# Fitting a helical minibinder to the Obg domain of Borrelia turicatae GTPase Obg

This site on the Obg domain poses a mixed chemical problem. It is built mostly of loops, where aromatic rings lie among charged side chains and exposed backbone groups, with leucine-bearing strands alongside. A binder has to cover the nonpolar surface while finding partners for the polar groups it takes out of water.

Target sequence: HTFKDSLNITVSSGSGGAGCVSFLRERFKAKGGPDGGDGGRGGNVVFKVKPDLKTLSFYKNGQKLAANNGKPGMGSRKSGASGEDLVIFVPPNTRVYDVFTDSMLFELQNFDDEVIALKGGRGGLGNVNFKSSTKRTPRFAQPGESGTTLDLRLELVLI

Starting minibinder, 86 residues: DRDAALDEIDELIIQLARRSDDDTLIRLIFIARRGLADEAAAVLQRLNRPDLSDSERRKYRRIYRRTMEALRRLARAIRRLIRRAQ

Computed backbone of the complex, before any changes:
Amino acid sequence: HTFKDSLNITVSSGSGGAGCVSFLRERFKAKGGPDGGDGGRGGNVVFKVKPDLKTLSFYKNGQKLAANNGKPGMGSRKSGASGEDLVIFVPPNTRVYDVFTDSMLFELQNFDDEVIALKGGRGGLGNVNFKSSTKRTPRFAQPGESGTTLDLRLELVLI
Amino acid sequence: DRDAALDEIDELIIQLARRSDDDTLIRLIFIARRGLADEAAAVLQRLNRPDLSDSERRKYRRIYRRTMEALRRLARAIRRLIRRAQ
């Protein structure tokens, strides 16, 4: 038997946050107009070479890793925070395969190489976007887009 | 391009939502828009593989074209609804 520096991981990008349904509060008024802000974007999954890594041993076979979701929008037209990206550090000469299709997705060869493997979902529009003279108090907001999930096999290319 | 199509659709959704009294319709359009966006993202992910066979590339390009056509049909449907709400 030979040792190979190879393992499977499951990675997920973050979902976008929902838009907010919120209304201004004004003195002596029943209800003010909408002020719901947008949701934040979900975090990306990014592969990045870390030059001093020699192996894939930081990860366990079957490990599940996820970027953060974007936060919901807030009142006062405040956007939700974007989700933090998931950065997966690998050595130079790492190949990344889709487990399901057994196809290579990309290869990271050089010290500066960086690949976005999965994009996070867009944040949804808050209710402030839907105000008009005939729609003064919109009671809905757009949901965020879903993140995505991918089962990967990482292989370190050895001579 | 997926992002350009979604920007256009979101602008059309804003215009319709500002005029429409039918909140249920607007929520259904949100669901449709998200579903098509999610499908397009999944297909683009497959198309970005450098080692696709010619047959696989043709397959995923057909699916992507179908999804983009569905997005364009959604945009046209929203435009018709905007005209009716005027």

All structures and effects described here come from computation, and none has been measured in an experiment. Each mutant is made from, and compared with, the parent sequence, meaning the best design so far. Residues cited with numbers of 98 and above are the target's, and the rest are the binder's.

## 1. A17R

A17, on binder helix 1, rests against target F130 and F140. Arginine here is predicted to be very harmful. The mutant yields no reliable bound structure, so its contacts cannot be read, but a long, charged side chain probably fits poorly against the two rings.

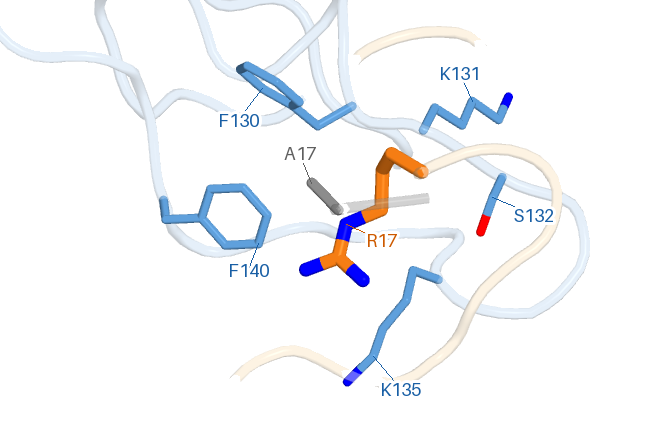
A17R near target F130, K135 and F140, with the old side chain gray, the new one orange and target residues blue. Throughout, dashed lines are the polar contacts of just the one model drawn; the text follows the consensus of the predictions, so the two can differ.

## 2. R18E

R18, on helix 1, hydrogen-bonds to the backbone of target N129 and K131 and lies against F130 and S132, while its own backbone bonds to S132 and T134. The change is predicted to be strongly harmful. Glutamate keeps only the S132 and T134 contacts, likely because it cannot donate hydrogen bonds to backbone carbonyls as arginine does.

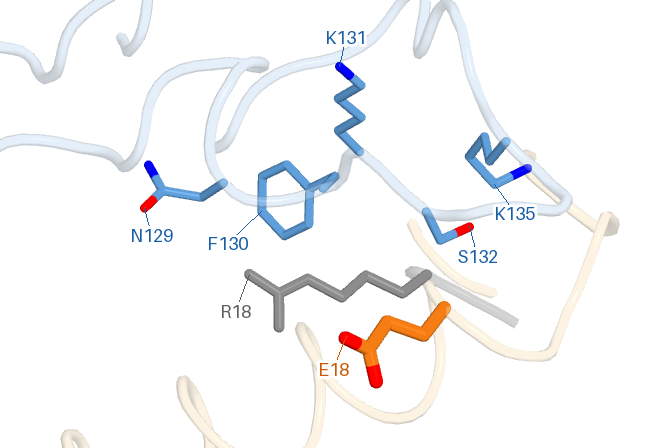
R18E beside target N129, F130, K131 and S132.

## 3. R18F

An aromatic ring replaces the same arginine and its links to the target's N129–S132 stretch. This too is predicted to be very harmful. F18 touches S132 but loses N129, F130 and K131, suggesting that bulk cannot replace hydrogen-bond donors.

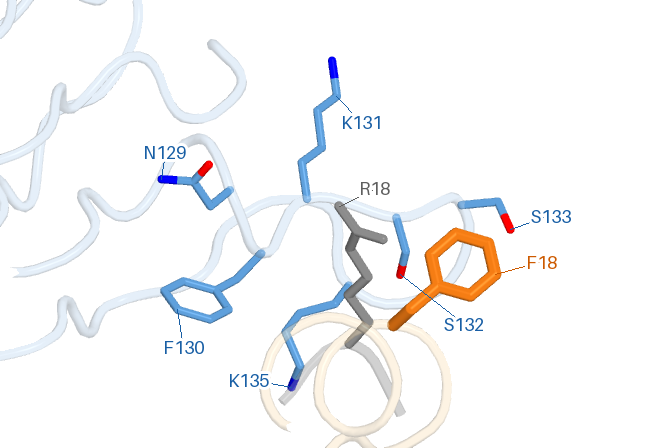
R18F with target N129 through S133 and K135.

## 4. R34K

R34, on helix 2, leans on target P143 and E145. Lysine is predicted to be helpful, and this mutant becomes the parent sequence. K34 stays against P143 and hydrogen-bonds to S146 and the G144 backbone, so its compact amine may suit this loop better. Farther off, binder Q45 gains a hydrogen bond to T148, and R49 a salt bridge with D98.

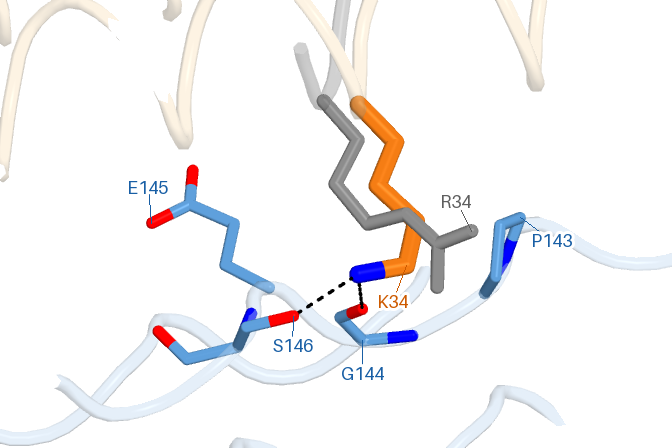
R34K along target P143, G144, E145 and S146.

## 5. R33K

R33, on helix 2, forms a salt bridge with target E145, close to the like-charged R122. The prediction is that lysine is harmful. K33 loses the bridge yet remains near R122, so the shorter side chain apparently keeps the repulsion without the compensating attraction.

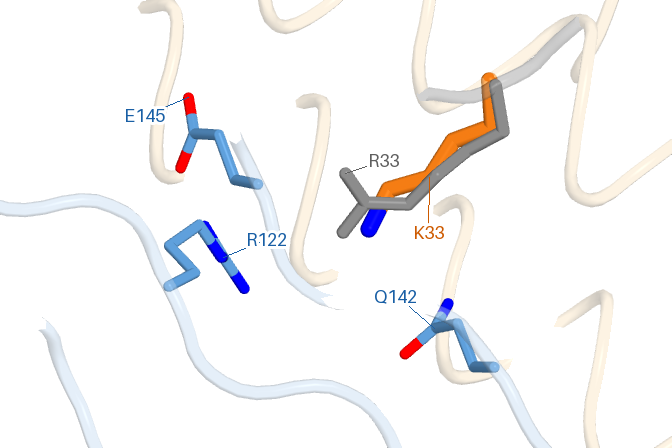
R33K near target R122, Q142 and E145.

## 6. R18L + R27Q

Both arginines bond to target backbone, R18 at N129 and K131, and R27, from helix 2, at R139. Together the changes are predicted to be severely harmful. L18 touches only S132, and Q27 trades the R139 bond for contact with F140. Earlier mutants make position 18 a likely cause, though the two effects are not separated.

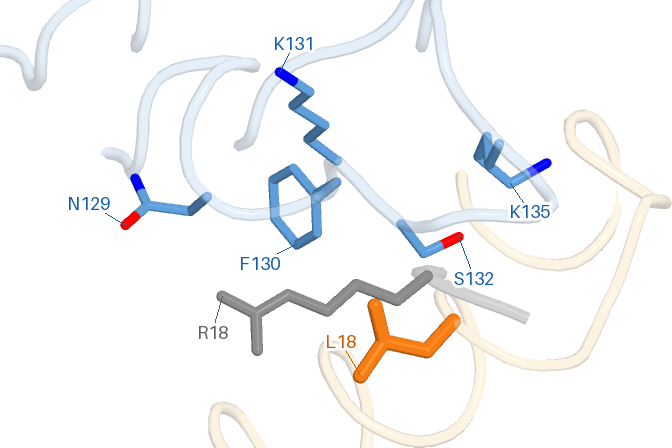
R18L beside target N129, F130, K131 and S132.

## 7. R18F + E56D

R18 holds the target's N129–S132 stretch, while E56, on helix 3, has no lasting target contact. The pair is predicted to be very harmful. D56 likewise finds no steady partner. F18 now preserves packing with F130, K131 and S132, which points to the missing side-chain hydrogen bonds as the likely cost.

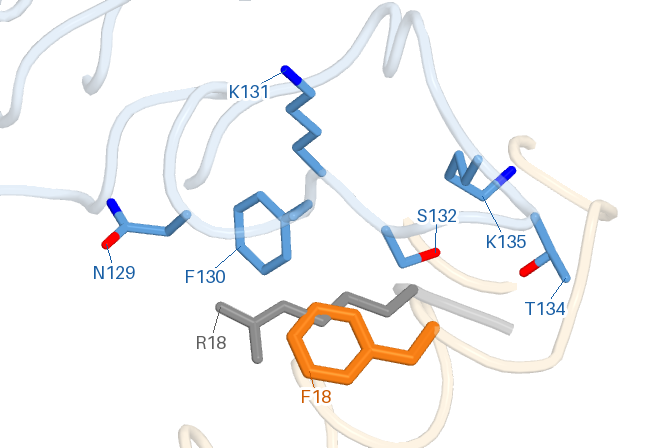
R18F with target N129, F130, K131, S132 and T134.

## 8. D10R

D10, on helix 1, touches target L125 and hydrogen-bonds to Q142. Reversing its charge is predicted to be highly harmful. R10 keeps the Q142 bond and pairs with E145, but presses against positive R122. Binder R2 loses its E145 bridge, and R18 loses its F130 contact and K131 bond. Repulsion and disturbed neighbours plausibly outweigh the new pairing.

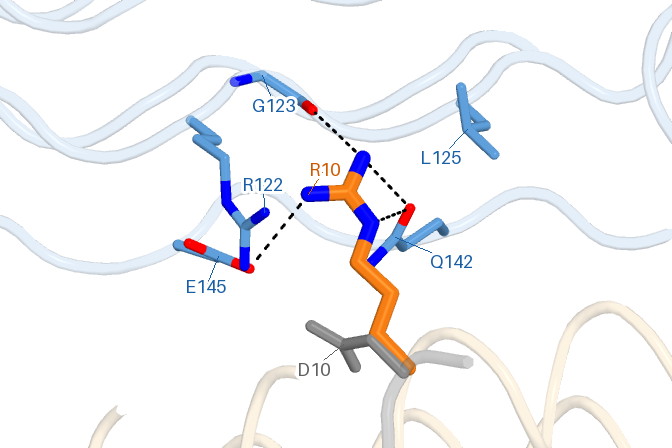
D10R near target R122, L125, Q142 and E145, with the old binder laid onto the new pose.

## 9. F30L

From helix 2, F30 spans target F130, F140, A141, Q142 and P143. Leucine is predicted to be harmful. It retains only Q142, probably because it is too short to cover this broad patch.

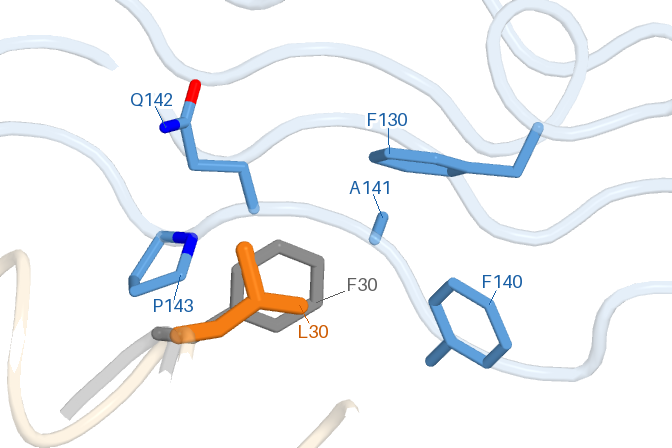
F30L among target F130 and F140 through P143.

## 10. D51N

D51, in the loop after helix 2, touches target S103 and bonds to the M104 backbone. The change is predicted to be harmless but brings no gain, so it is not kept. N51 only grazes these residues, suggesting that this bond contributes little.

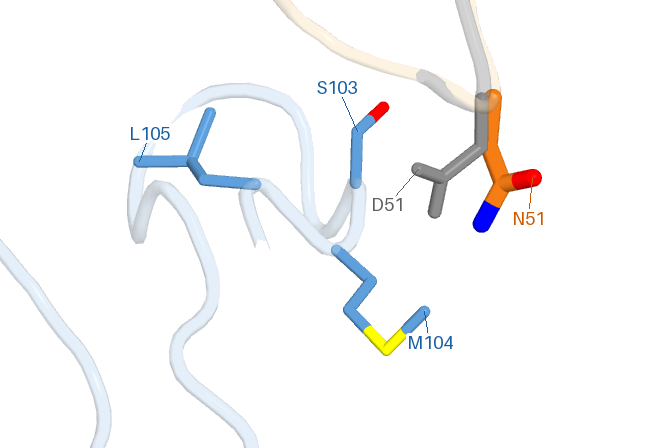
D51N beside target S103, M104 and L105.

## 11. P50A

P50, in the same binder loop, sits against target L105. Alanine is predicted to be harmless, and the parent sequence stays as it is. A50 makes main-chain hydrogen bonds with the backbone of M104 and L105, while K34 loses its G144 bond. The gains and losses may roughly cancel.

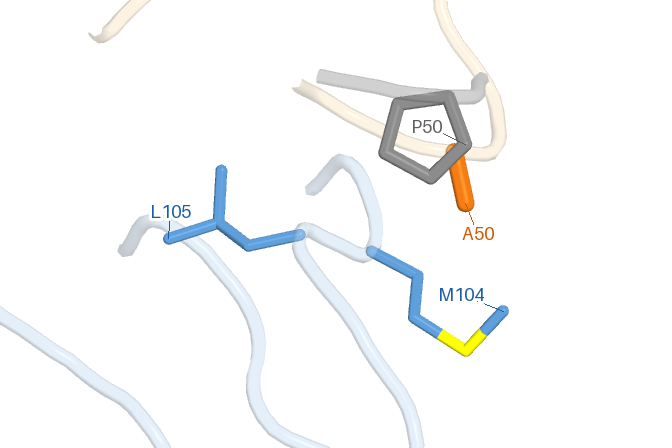
P50A next to target M104 and L105.

## 12. A17I

A branched hydrocarbon replaces the methyl group that meets target F130 and F140. The result is predicted to be very harmful. I17 touches both rings and also K135, but neighbouring R18 loses its F130 contact and its bonds to N129 and K131. The added bulk seems to push this target segment away from the arginine.

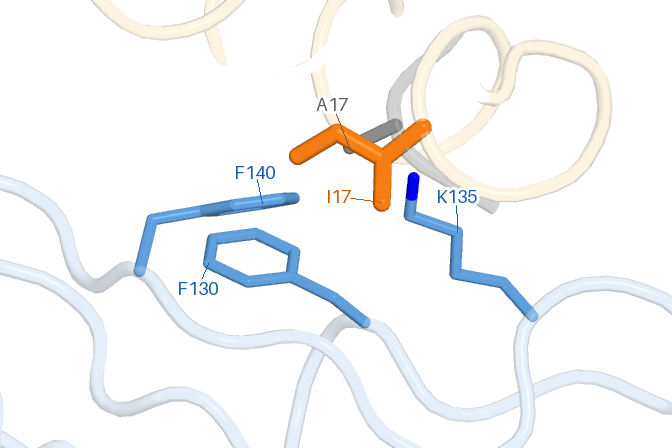
A17I among target F130, K135 and F140.

## 13. I14A

I14, on helix 1, lies against target L125 and F130. Trimming it is predicted to be harmful. A14 reaches only F130, and R18 loses its K131 bond, so isoleucine probably both fills nonpolar space and steadies nearby contacts.

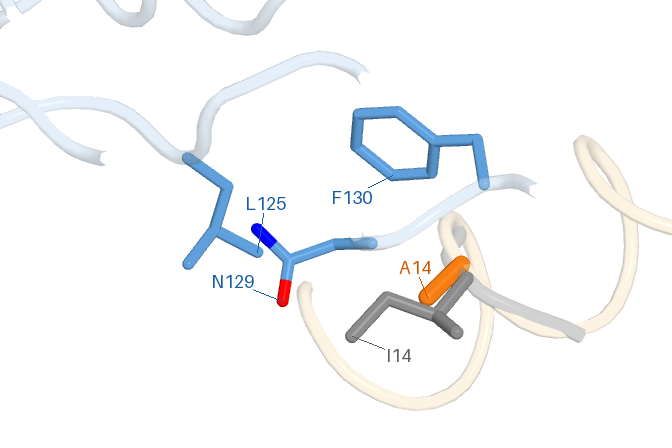
I14A near target L125, N129 and F130.

## 14. I14L + R19H

On helix 1, I14 contacts target L125 and F130, while R19 merely brushes T134. This mutant is predicted to be strongly harmful. H19 remains peripheral, but L14 shifts from L125 to N129. A17 loses F140, and R18 loses N129 and F130. Altered branching at position 14 may be responsible, although neither change is tested alone.

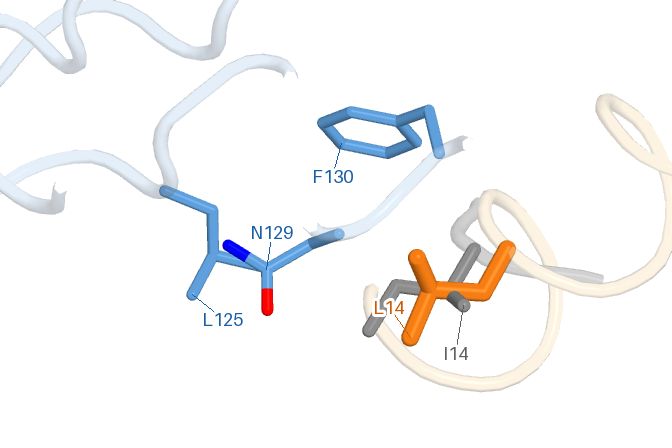
I14L near target L125, N129 and F130.

## 15. A41Q + R49Q

A41, on helix 2, has no steady partner, while loop residue R49 pairs with target D98 and touches L105. The combination is predicted to be helpful, and both changes enter the parent sequence. Q41 just grazes K119, and Q49 hydrogen-bonds to D98 while keeping L105. Binder D3 and D10 gain salt bridges with R122. The local contacts do not clearly explain the gain, and neither change can take sole credit.

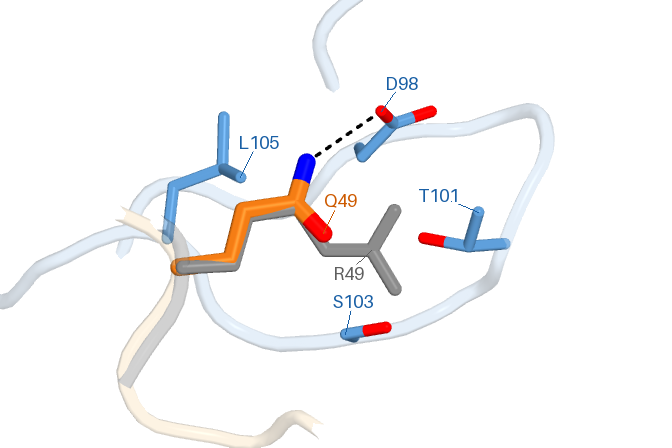
R49Q with target D98, T101, S103 and L105.

## 16. Q45T

Q45, on helix 2, lies against target L118 and L150 and bonds to T148. Threonine is predicted to be helpful and is carried forward. T45 keeps only L150, but binder R46 and Q49 now settle against D98, and Q49 bonds to S103. A shorter side chain may let this end of the helix seat more closely.

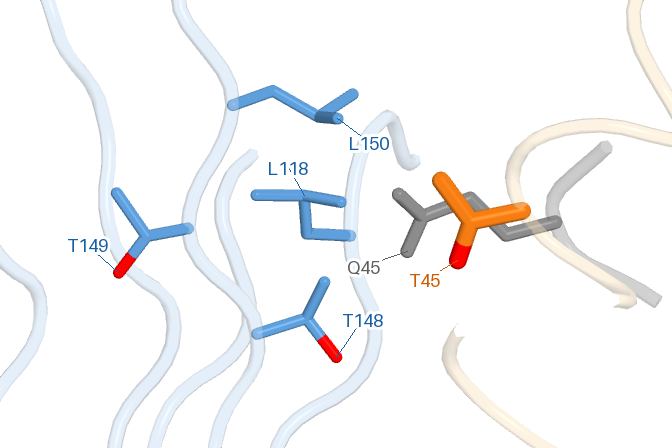
Q45T beside target L118, T148, T149 and L150.

## 17. F30M + Q49F

F30 covers target F130 and F140 through P143, while Q49 bonds to D98, T101 and S103 and touches L105. The pair is predicted to be harmless, with no advantage, and is not adopted. M30 keeps the patch except for P143. F49 gives up the hydrogen bonds and meets L105, F106, A117 and L150. Nonpolar contact may substitute for polar contact here, though one change could be masking the other.

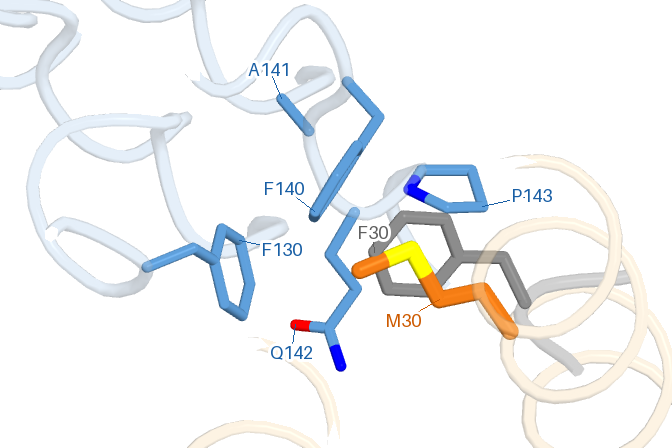
F30M among target F130 and F140 through P143.

## The best design and what the target wants

The best design carries R34K + A41Q + Q45T + R49Q. It is predicted to be far better than the start, with a confidently modelled interface.

Final sequence: DRDAALDEIDELIIQLARRSDDDTLIRLIFIARKGLADEAQAVLTRLNQPDLSDSERRKYRRIYRRTMEALRRLARAIRRLIRRAQ

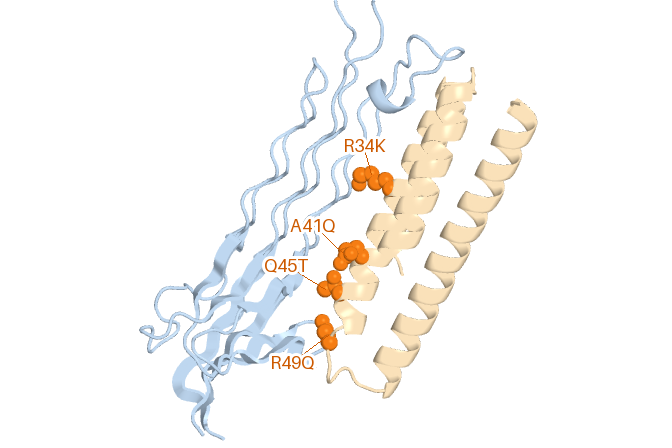
The final complex, with the target pale blue, the binder pale orange and side chains that differ from the start as orange spheres.

The predictions favor a closely fitted core around target F130 and F140. On the binder, this means isoleucine at 14, a small alanine at 17, and arginine at 18 to donate hydrogen bonds to the target backbone. Position 30 calls for a far-reaching nonpolar side chain such as phenylalanine, with methionine tolerated in the one pairing tried.

Around target R122 and the Q142–S146 loop, they favor aspartate at 10, arginine at 33 and lysine at 34. Toward the strands, they favor threonine at 45 and the pair of glutamines at 41 and 49, while positions 50 and 51 accept the modest changes tried.

They argue against enlarging 17, replacing the arginine at 18, shortening 14, 30 or 33, and placing a positive charge at 10.